Reshaping a minibinder against a bacterial endonuclease

The binder covers a surface made of an exposed β-strand, a short helix beside it and several surrounding loops. This surface belongs to a DNA/RNA non-specific endonuclease from Gammaproteobacteria. Every structure and every effect on binding described here is computed, and none is measured.

Target sequence: MLLFSILFTGPPVNTGTHANPNIQPPGFITGAGSNRARGHLLGRQLGGSDDDVRNLVTIQQRPANTPVMSGIEGRIRKALEQGEIIDLNITPIYHGPSRIPAGITIKAEGSGGFFEHVTVLNPPGM

Starting binder, 92 residues: MSEILKLALEISKEEDLDKLTDLIKRLSKLIDYDIDSVSNVDYKEREIVEDDDDDGITYEVYRYRADNLEIILYVYNEGDKTYLALIIIRRR

Structure prediction before any mutation:
Amino acid sequence: MLLFSILFTGPPVNTGTHANPNIQPPGFITGAGSNRARGHLLGRQLGGSDDDVRNLVTIQQRPANTPVMSGIEGRIRKALEQGEIIDLNITPIYHGPSRIPAGITIKAEGSGGFFEHVTVLNPPGM
Amino acid sequence: MSEILKLALEISKEEDLDKLTDLIKRLSKLIDYDIDSVSNVDYKEREIVEDDDDDGITYEVYRYRADNLEIILYVYNEGDKTYLALIIIRRR
């Protein structure tokens, strides 16, 4: 539903805050053992809002949110810290009527050769 | 069990590269992801990886190469539940 298209000219100021617990993206379930997270389309390391429901999606905490999504975000952040200008596009993928993304596509192109074009699939656990 | 999860588990167990190619194409169609050019999977590697932040958590990580794609499957087991992430990486 929401597409992020962002040009970074340097590393953003990272607020480092946790996702706002008062905001529940579609399909979010709290409780021990749920393995669900308030995932970010635009990650916190990249300046993504913790408070904008349009930036938050329900994803599996492990392994999709951490370490997979967080690893991609960390690599992009590192390229920014090394001085690259990065054109970033993030697209959630939905299957059928579900409001939980089946996947997230991230395309990052850097001025110094950084390149990631990645789709992360987020199936429910069984 | 969701069809996506079933296919991801089949992919993790399959040793025949032609069958792997078919499974990956079927998975891509279920999520409307266009993998236009996958013709063959030509490599499989498996490793156990510890979580960077939590020493008690490990993942089985499977890596496949298919034409201009690298495909990585993470498998995380917690109790009697299994969680997956499949990563499709396009190379320039």
């Amino acid at each position: 539903m929401l597409l992020f298209s962002i040009l970074f000219t340097g590393p953003p100021v990272n607020t480092g805050t946790h996702a706002n617990p008062n905001i529940q993206p579609p399909g979010f379930i709290t409780g021990a053992g749920s393995n669900r997270a308030r995932g970010h389309l635009l990650g916190r390391q990249l300046g993504g809002s913790d408070d904008d429901v349009r930036n938050l999606v329900t994803i599996q905490q492990r392994p999709a949110n951490t370490p997979v999504m967080s690893g991609i975000e960390g690599r992009i952040r590192k390229a920014l810290e090394q001085g690259e200008i990065i054109d970033l596009n993030i697209t959630p993928i939905y299957h059928g009527p579900s409001r939980i993304p089946a996947g997230i596509t991230i395309k990052a192109e850097g001025s110094g050769g950084f390149f990631e074009h990645v789709t992360v699939l987020n199936p429910p656990g069984m | 069990m969701s069809e996506i999860l079933k296919l991801a588990l089949e992919i993790s167990k399959e040793e025949d590269l032609d069958k792997l190619t078919d499974l990956i194409k079927r998975l891509s169609k279920l999520i409307d992801y266009d993998i236009d050019s996958v013709s063959n999977v030509d490599y499989k590697e498996r490793e156990i990886v510890e979580d960077d932040d939590d020493d008690g958590i490990t993942y089985e990580v499977y890596r496949y190469r298919a034409d201009n794609l690298e495909i990585i499957l993470y498998v995380y087991n917690e109790g009697d539940k299994t969680y997956l992430a499949l990563i499709i990486i396009r190379r320039r």

At the outset, the binder's fourth strand pairs through its backbone with target residues His117, Thr119 and Leu121. Binder tyrosines 59, 74 and 76 gather around target Arg62, Pro63, Pro67 and Val68, while the binder's second helix leans on target Leu121. Each trial makes substitutions in the baseline, the best design so far.

Trial 1 introduces Ser28→Gln and Ala85→Thr, and the variant is predicted to outperform the starting design. In the second helix, Ser28 has no stable contact, whereas the longer glutamine hydrogen bonds to target His95 and the backbone of Ala102 and Asn122. On the fourth strand, threonine keeps alanine's contacts with target Pro63 and Ala64, reaches Val68, and hydrogen bonds to Gln60 and the Ala64 backbone. The binder shifts, bringing its second helix against target Ile93. Either set of new bonds could explain the gain, and both substitutions enter the baseline.

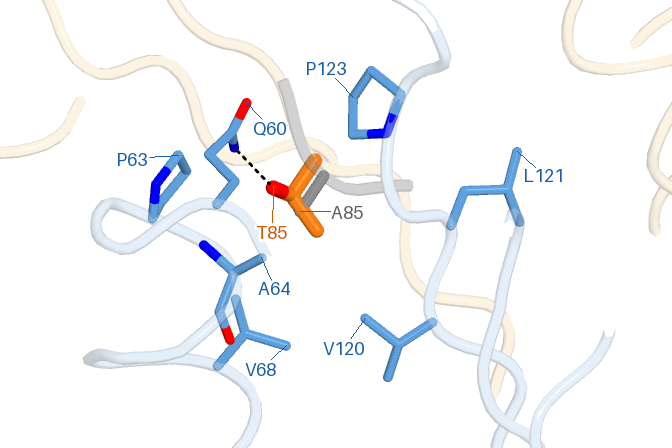
Ala85→Thr near target Gln60, Pro63, Ala64 and Val68, with the old side chain gray, the new one orange and target residues blue. Throughout, dashed lines are the polar contacts of just the one model drawn; a bond that most other predictions lack is treated as absent in the text.

With Thr85→Ala and Arg90→Gln in place, trial 2 is expected to underperform the baseline. Alanine gives up threonine's hold on the target helix and Gln60, making a backbone bond to target Leu121 instead. Further along the strand, Arg90 lies against target Phe115 and bonds to His117, but glutamine engages Glu116. The binder moves, and either change may be responsible.

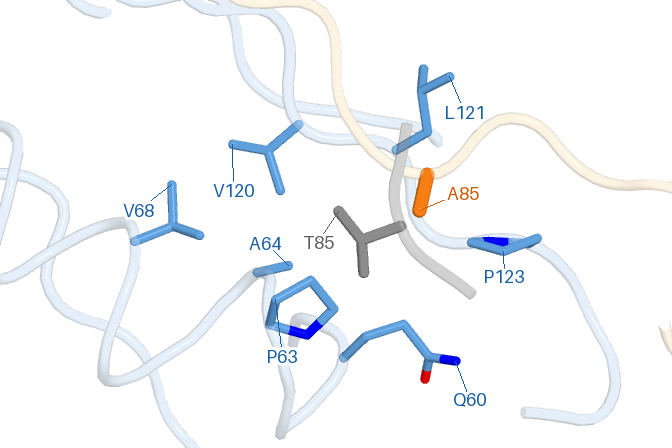
Thr85→Ala beside target Gln60, Pro63, Ala64 and Leu121.

In trial 3, Asp54→Gln and Ile87→Asn undermine the modelled interaction. Neutralizing the binder's loop aspartate turns a salt bridge with target Arg62 into a hydrogen bond. On the fourth strand, isoleucine's contact with target Val68 gives way to an asparagine against Val118, probably a poor neighbor for a polar amide.

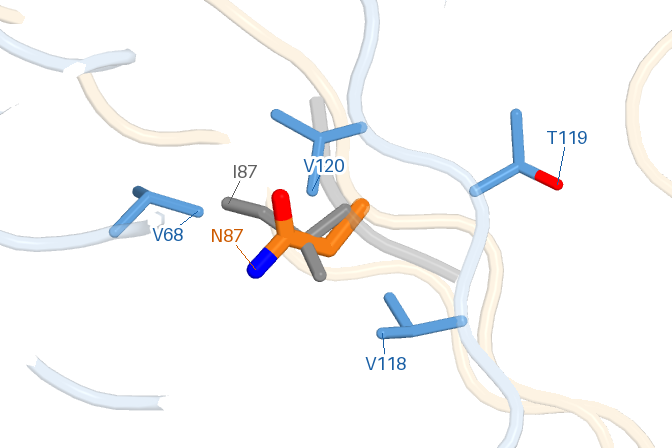
Ile87→Asn near target Val68 and Val118.

Swapping in Thr85→Tyr and Arg91→Tyr in trial 4 leaves a far weaker predicted binder. Thr85 fits closely against the target helix, and Arg91, just past the fourth strand, forms a salt bridge with target Glu116. The variant cannot be placed reliably, so its contacts are unknown. Crowding by a large ring at position 85 is plausible, as is a cost from the lost charge.

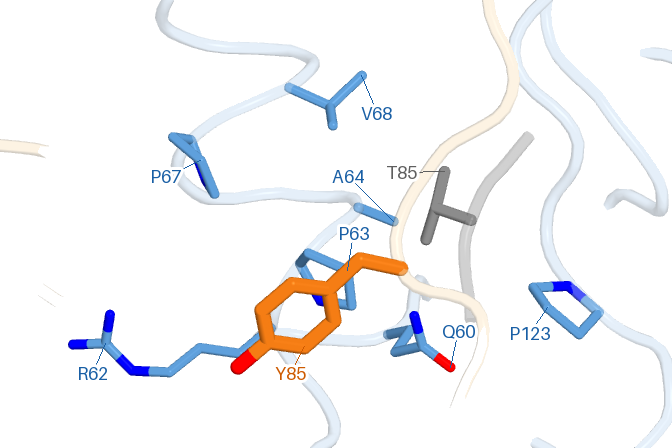
Thr85→Tyr near target Gln60, Pro63 and Ala64, with the variant laid onto the earlier design's pose.

Trial 5 tests Glu14→Gln and Lys81→Gln, and the computed verdict is detrimental. Glu14, in a loop, only grazes target Lys107, and Lys81, on the fourth strand, only grazes target Gly33. Neither glutamine finds a lasting partner. Binder Gln28 also loses its bond to target His95, but such marginal contacts at the substituted sites do not readily explain the result.

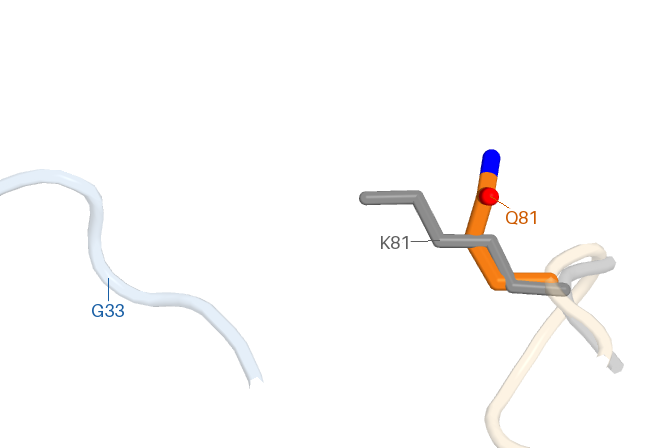
Lys81→Gln near target Gly33.

What Tyr83→Asn and Thr85→Val do in trial 6 is sharply reduce predicted binding. The fourth strand's Tyr83 rests on target Asn35 and Gln60, and the shorter asparagine holds neither. Valine has threonine's shape without its hydroxyl, and it retains only the contact with target Pro63. This suggests that the hydroxyl matters, although the missing ring may account for much of the loss.

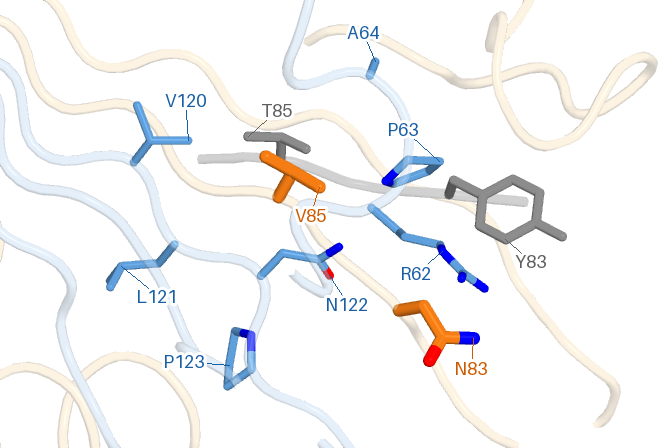
Thr85→Val and Tyr83→Asn, with target Arg62, Pro63, Ala64 and Pro123.

Trial 7 combines Tyr59→Lys with Thr85→Arg and is predicted to fall far below the baseline. From the second strand, Tyr59 covers target Pro63 and Pro67 and hydrogen bonds to Arg62 and the Thr66 backbone. Lysine loses all of this and brings a positive charge near that arginine, where repulsion is likely. In the shifted complex, binder Arg85 lies along target Gln60, Pro63 and Met126, abandoning Ala64 and Val68.

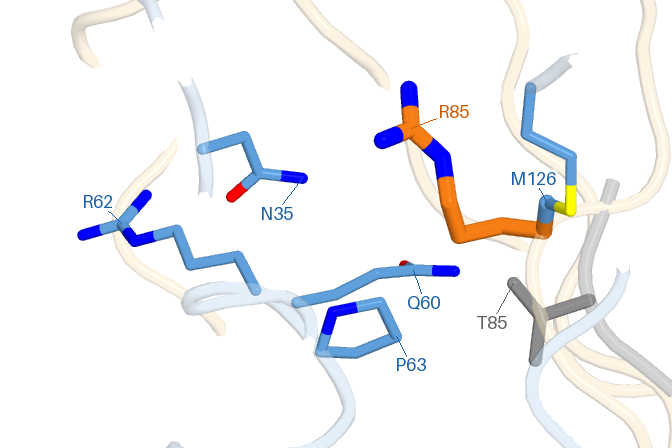
Thr85→Arg near target Gln60, Pro63 and Met126, with the old binder laid onto the new pose.

With Glu14→Asp and Ile88→Met, the binder of trial 8 appears in the model to bind far less well than the baseline. The shorter acid loses its faint contact with target Lys107. Ile88 pairs its backbone with target Thr119, but methionine lacks that bond and touches Val68 and Val120 as the binder moves. Branched residues such as isoleucine favor β-strands, so the substitution may unsettle the pairing.

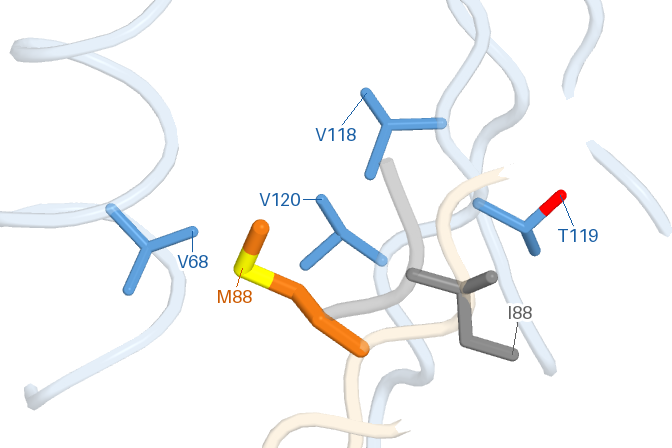
Ile88→Met among target Val68, Thr119 and Val120.

Through Tyr83→Ile and Arg92→Leu, the predicted interaction in trial 9 is severely weakened. Isoleucine meets target Met126 in place of Asn35 and Gln60. At the binder's C-terminus, arginine's long chain lies against target Phe115, which leucine only brushes. The binder shifts and its Tyr59 loses the bond to target Arg62. Both replacements may simply lack the reach of the originals.

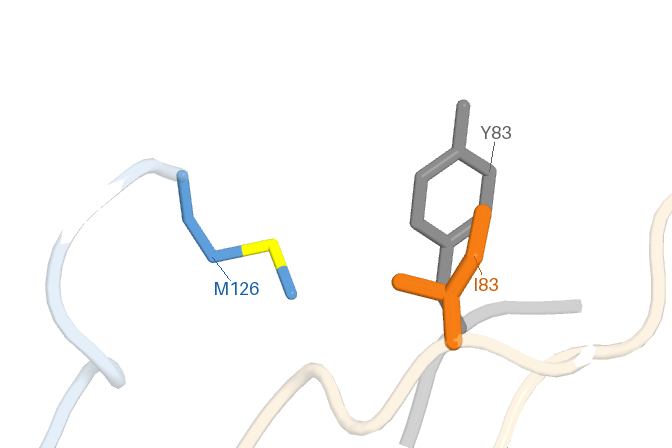
Tyr83→Ile near target Met126, with the old binder laid onto the new pose.

Exchanging Gln28→Leu and Tyr76→Gln in trial 10 should, by prediction, give a much poorer binder. Leucine's side chain cannot make glutamine's hydrogen bonds to target His95, Ala102 and Asn122. On the third strand, glutamine fails to replace the tyrosine ring against target Arg62 and Pro63. Neither new residue keeps a stable contact, and the displaced second helix leaves target Ile93.

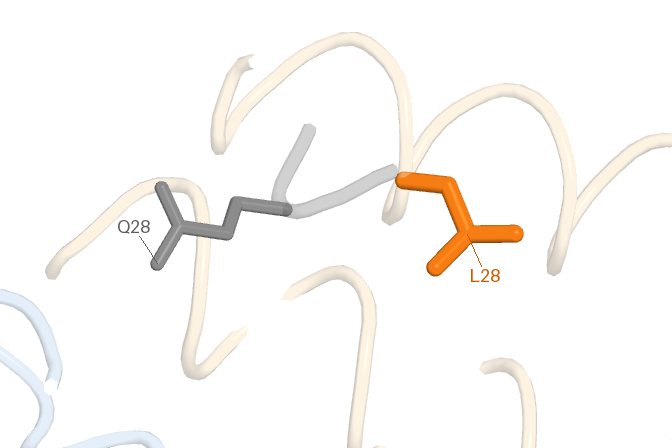
Gln28→Leu, with the old binder laid onto the new pose and no target residue close enough to be drawn.

Trial 11 evaluates Thr21→Gly and Leu73→Gln, and the computed effect is beneficial. In the second helix, Thr21 rests on target Ile93, while glycine just skims Ile93, Tyr94 and His95. Position 73, on the third strand, has no regular target contact in either form. Nearby in the helix, binder Leu17 now meets target Thr91, Leu20 meets Ile93, and Asp22 bonds to His95, which binder Gln28 releases. Removing a side chain may let the helix settle more favorably, though a contribution from Gln73 cannot be excluded. Both substitutions join the baseline.

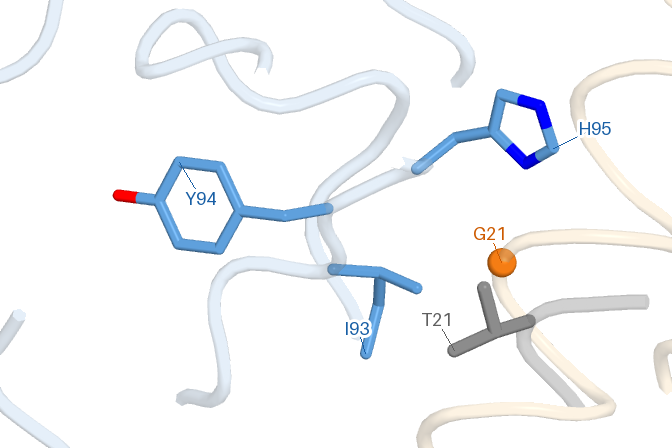
Thr21→Gly beside target Ile93, Tyr94 and His95.

The effect of Leu27→Phe and Tyr74→Ile in trial 12 is to lower predicted binding. In the second helix, phenylalanine touches target Leu121 just as leucine does. On the third strand, Tyr74 spans target Pro63, Pro67 and Val68, but isoleucine reaches only Pro63. Aromatic rings stack well on prolines, so this reduced coverage is a likely cause.

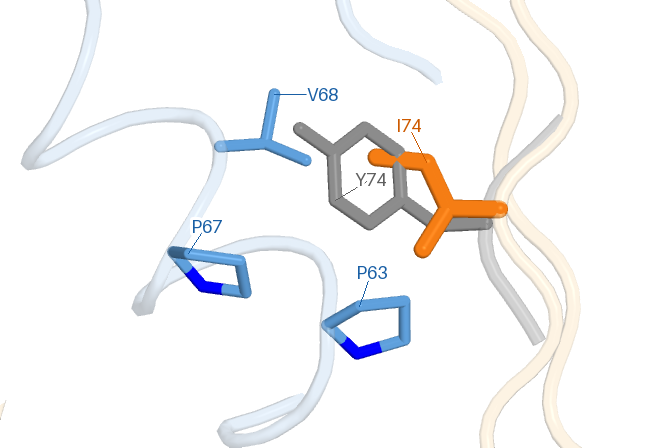
Tyr74→Ile against target Pro63, Pro67 and Val68.

Trial 13 pairs Tyr76→Glu with Ile89→Asn and is computed to trail the baseline. Glutamate replaces the ring's contact with target Arg62 by a salt bridge, and binder Glu78 adds another, but binder Asp51 loses its own. On the fourth strand, asparagine still touches target Val118, presumably less favorably than isoleucine. Binder Gln28 also loses its bonds to the target backbone. New salt bridges evidently do not ensure a net gain.

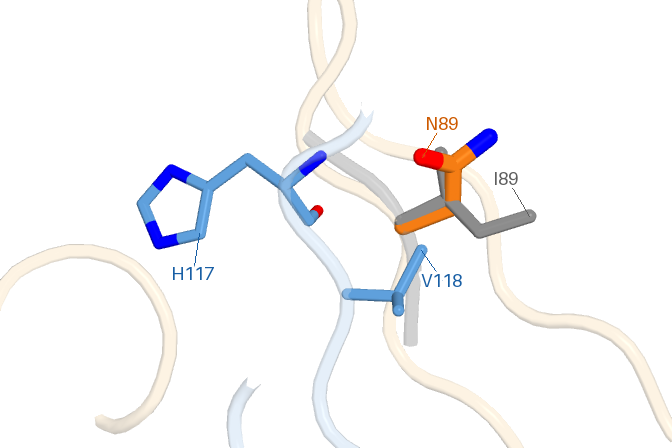
Ile89→Asn beside target His117 and Val118.

Carrying Leu20→Asn and Tyr76→Met, the variant in trial 14 is expected to bind less well than the baseline. Both positions keep their partners, target Ile93 and Arg62 respectively. A polar amide probably suits Ile93 less than leucine does, and methionine offers arginine no aromatic face. Binder Gln28 again loses its bonds to the target backbone.

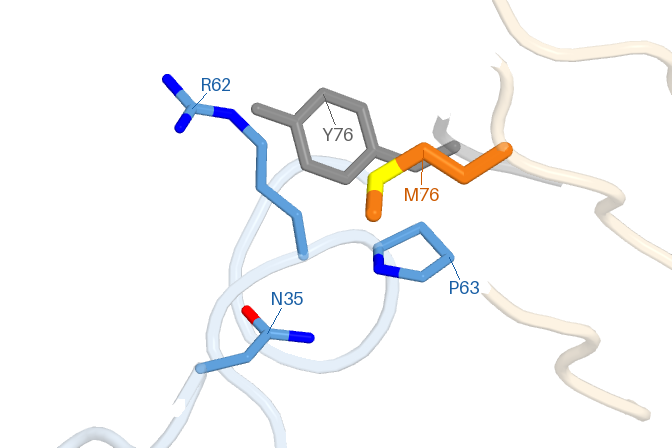
Tyr76→Met near target Asn35, Arg62 and Pro63.

In trial 15, Ile31→Arg and Leu84→Met leave the modelled interaction essentially undisturbed. Ile31, in the second helix, scarcely reaches target Leu121, and arginine makes no stable contact. Position 84, on the fourth strand, bonds to target Gln60 through its backbone, which methionine does equally. Neither side chain seems to contribute much, and the baseline is retained.

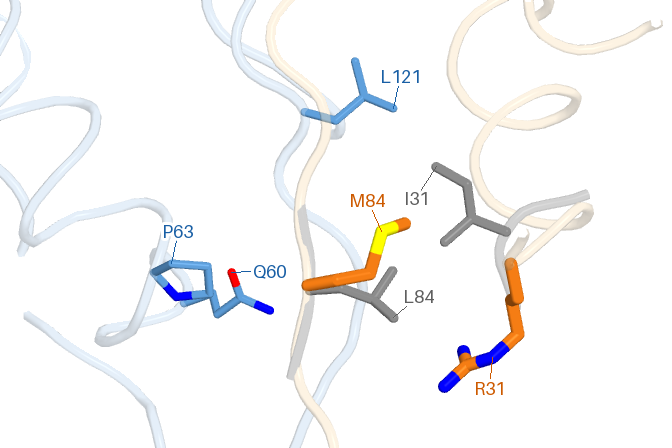
Leu84→Met and Ile31→Arg, with target Gln60, Pro63 and Leu121.

Putting in Ile87→Leu and Ile88→Gln in trial 16 yields a weaker predicted binder. Leucine leaves target Val68 and pairs with Leu121, while glutamine loses the backbone bond to target Thr119 and touches Val118. The strand appears to slip out of its former alignment. As in trial 8, an unbranched residue at position 88 accompanies the loss of that pairing.

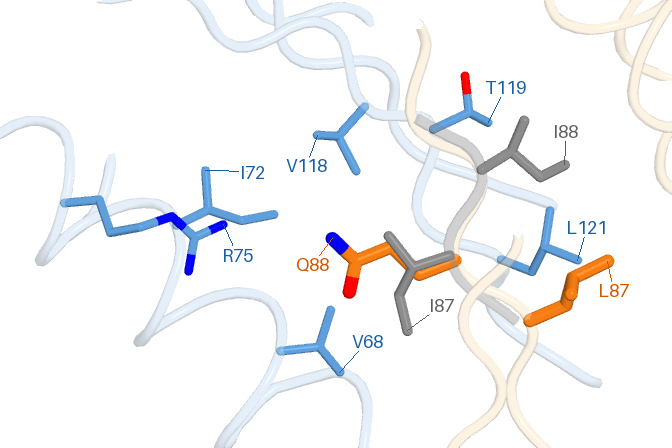
Ile88→Gln and Ile87→Leu near target Val68, Val118, Thr119 and Leu121.

Trial 17 examines Tyr59→Ile and Arg92→Leu, and the predicted result is strongly detrimental. Isoleucine keeps only target Pro67, losing Pro63 and both of tyrosine's hydrogen bonds. Binder Asp51 and Ile57 also let go of target Arg62, and Leu92 again hardly reaches target Phe115. With trial 7, this suggests that position 59 needs both ring and hydroxyl, although neither trial changes it alone.

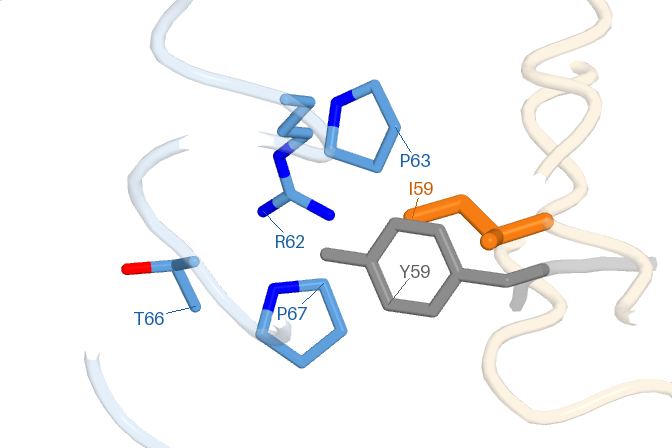
Tyr59→Ile among target Arg62, Pro63, Thr66 and Pro67.

The best design is that of trial 11, carrying Thr21→Gly, Ser28→Gln, Leu73→Gln and Ala85→Thr. It is predicted to bind far better than the starting design, with a confidently modelled interface.

Final binder: MSEILKLALEISKEEDLDKLGDLIKRLQKLIDYDIDSVSNVDYKEREIVEDDDDDGITYEVYRYRADNLEIIQYVYNEGDKTYLTLIIIRRR

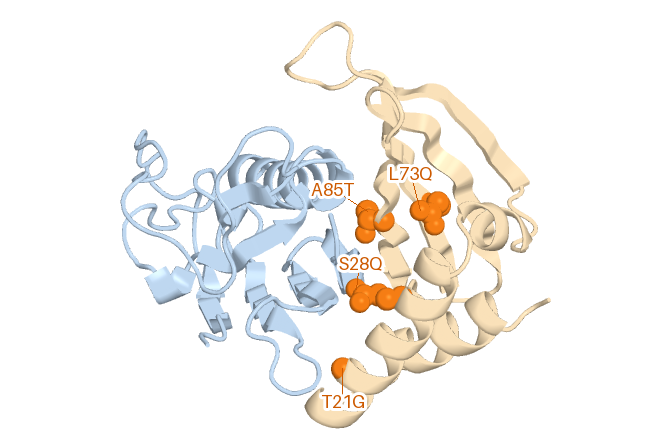
The whole final complex, with the target pale blue, the binder pale orange and side chains that differ from the start shown as orange spheres.

Because substitutions come in pairs, the preference at any one position is an inference. The predictions favor a binder whose fourth strand pairs with target His117, Thr119 and Leu121, with branched hydrophobic residues at binder positions 87 to 89 and a long arginine at 92 reaching target Phe115. They favor tyrosine at binder position 83 and a compact, hydroxyl-bearing threonine at 85. In the final design, that threonine touches target Pro63, Ala64 and Pro123 and bonds to the Leu121 backbone.

Around target Arg62 and the two helix prolines, the predictions favor binder tyrosines 59, 74 and 76, supported by Asp51 and Asp54. On the second helix they favor a glutamine at 28 that can bond to the target backbone, a leucine at 20 against target Ile93, and possibly a minimal residue at 21. Binder positions 31 and 84 appear tolerant. The predictions disfavor bulk at position 85, positive charge beside target Arg62, polar replacements for the strand isoleucines, and loss of the interface's aromatic rings.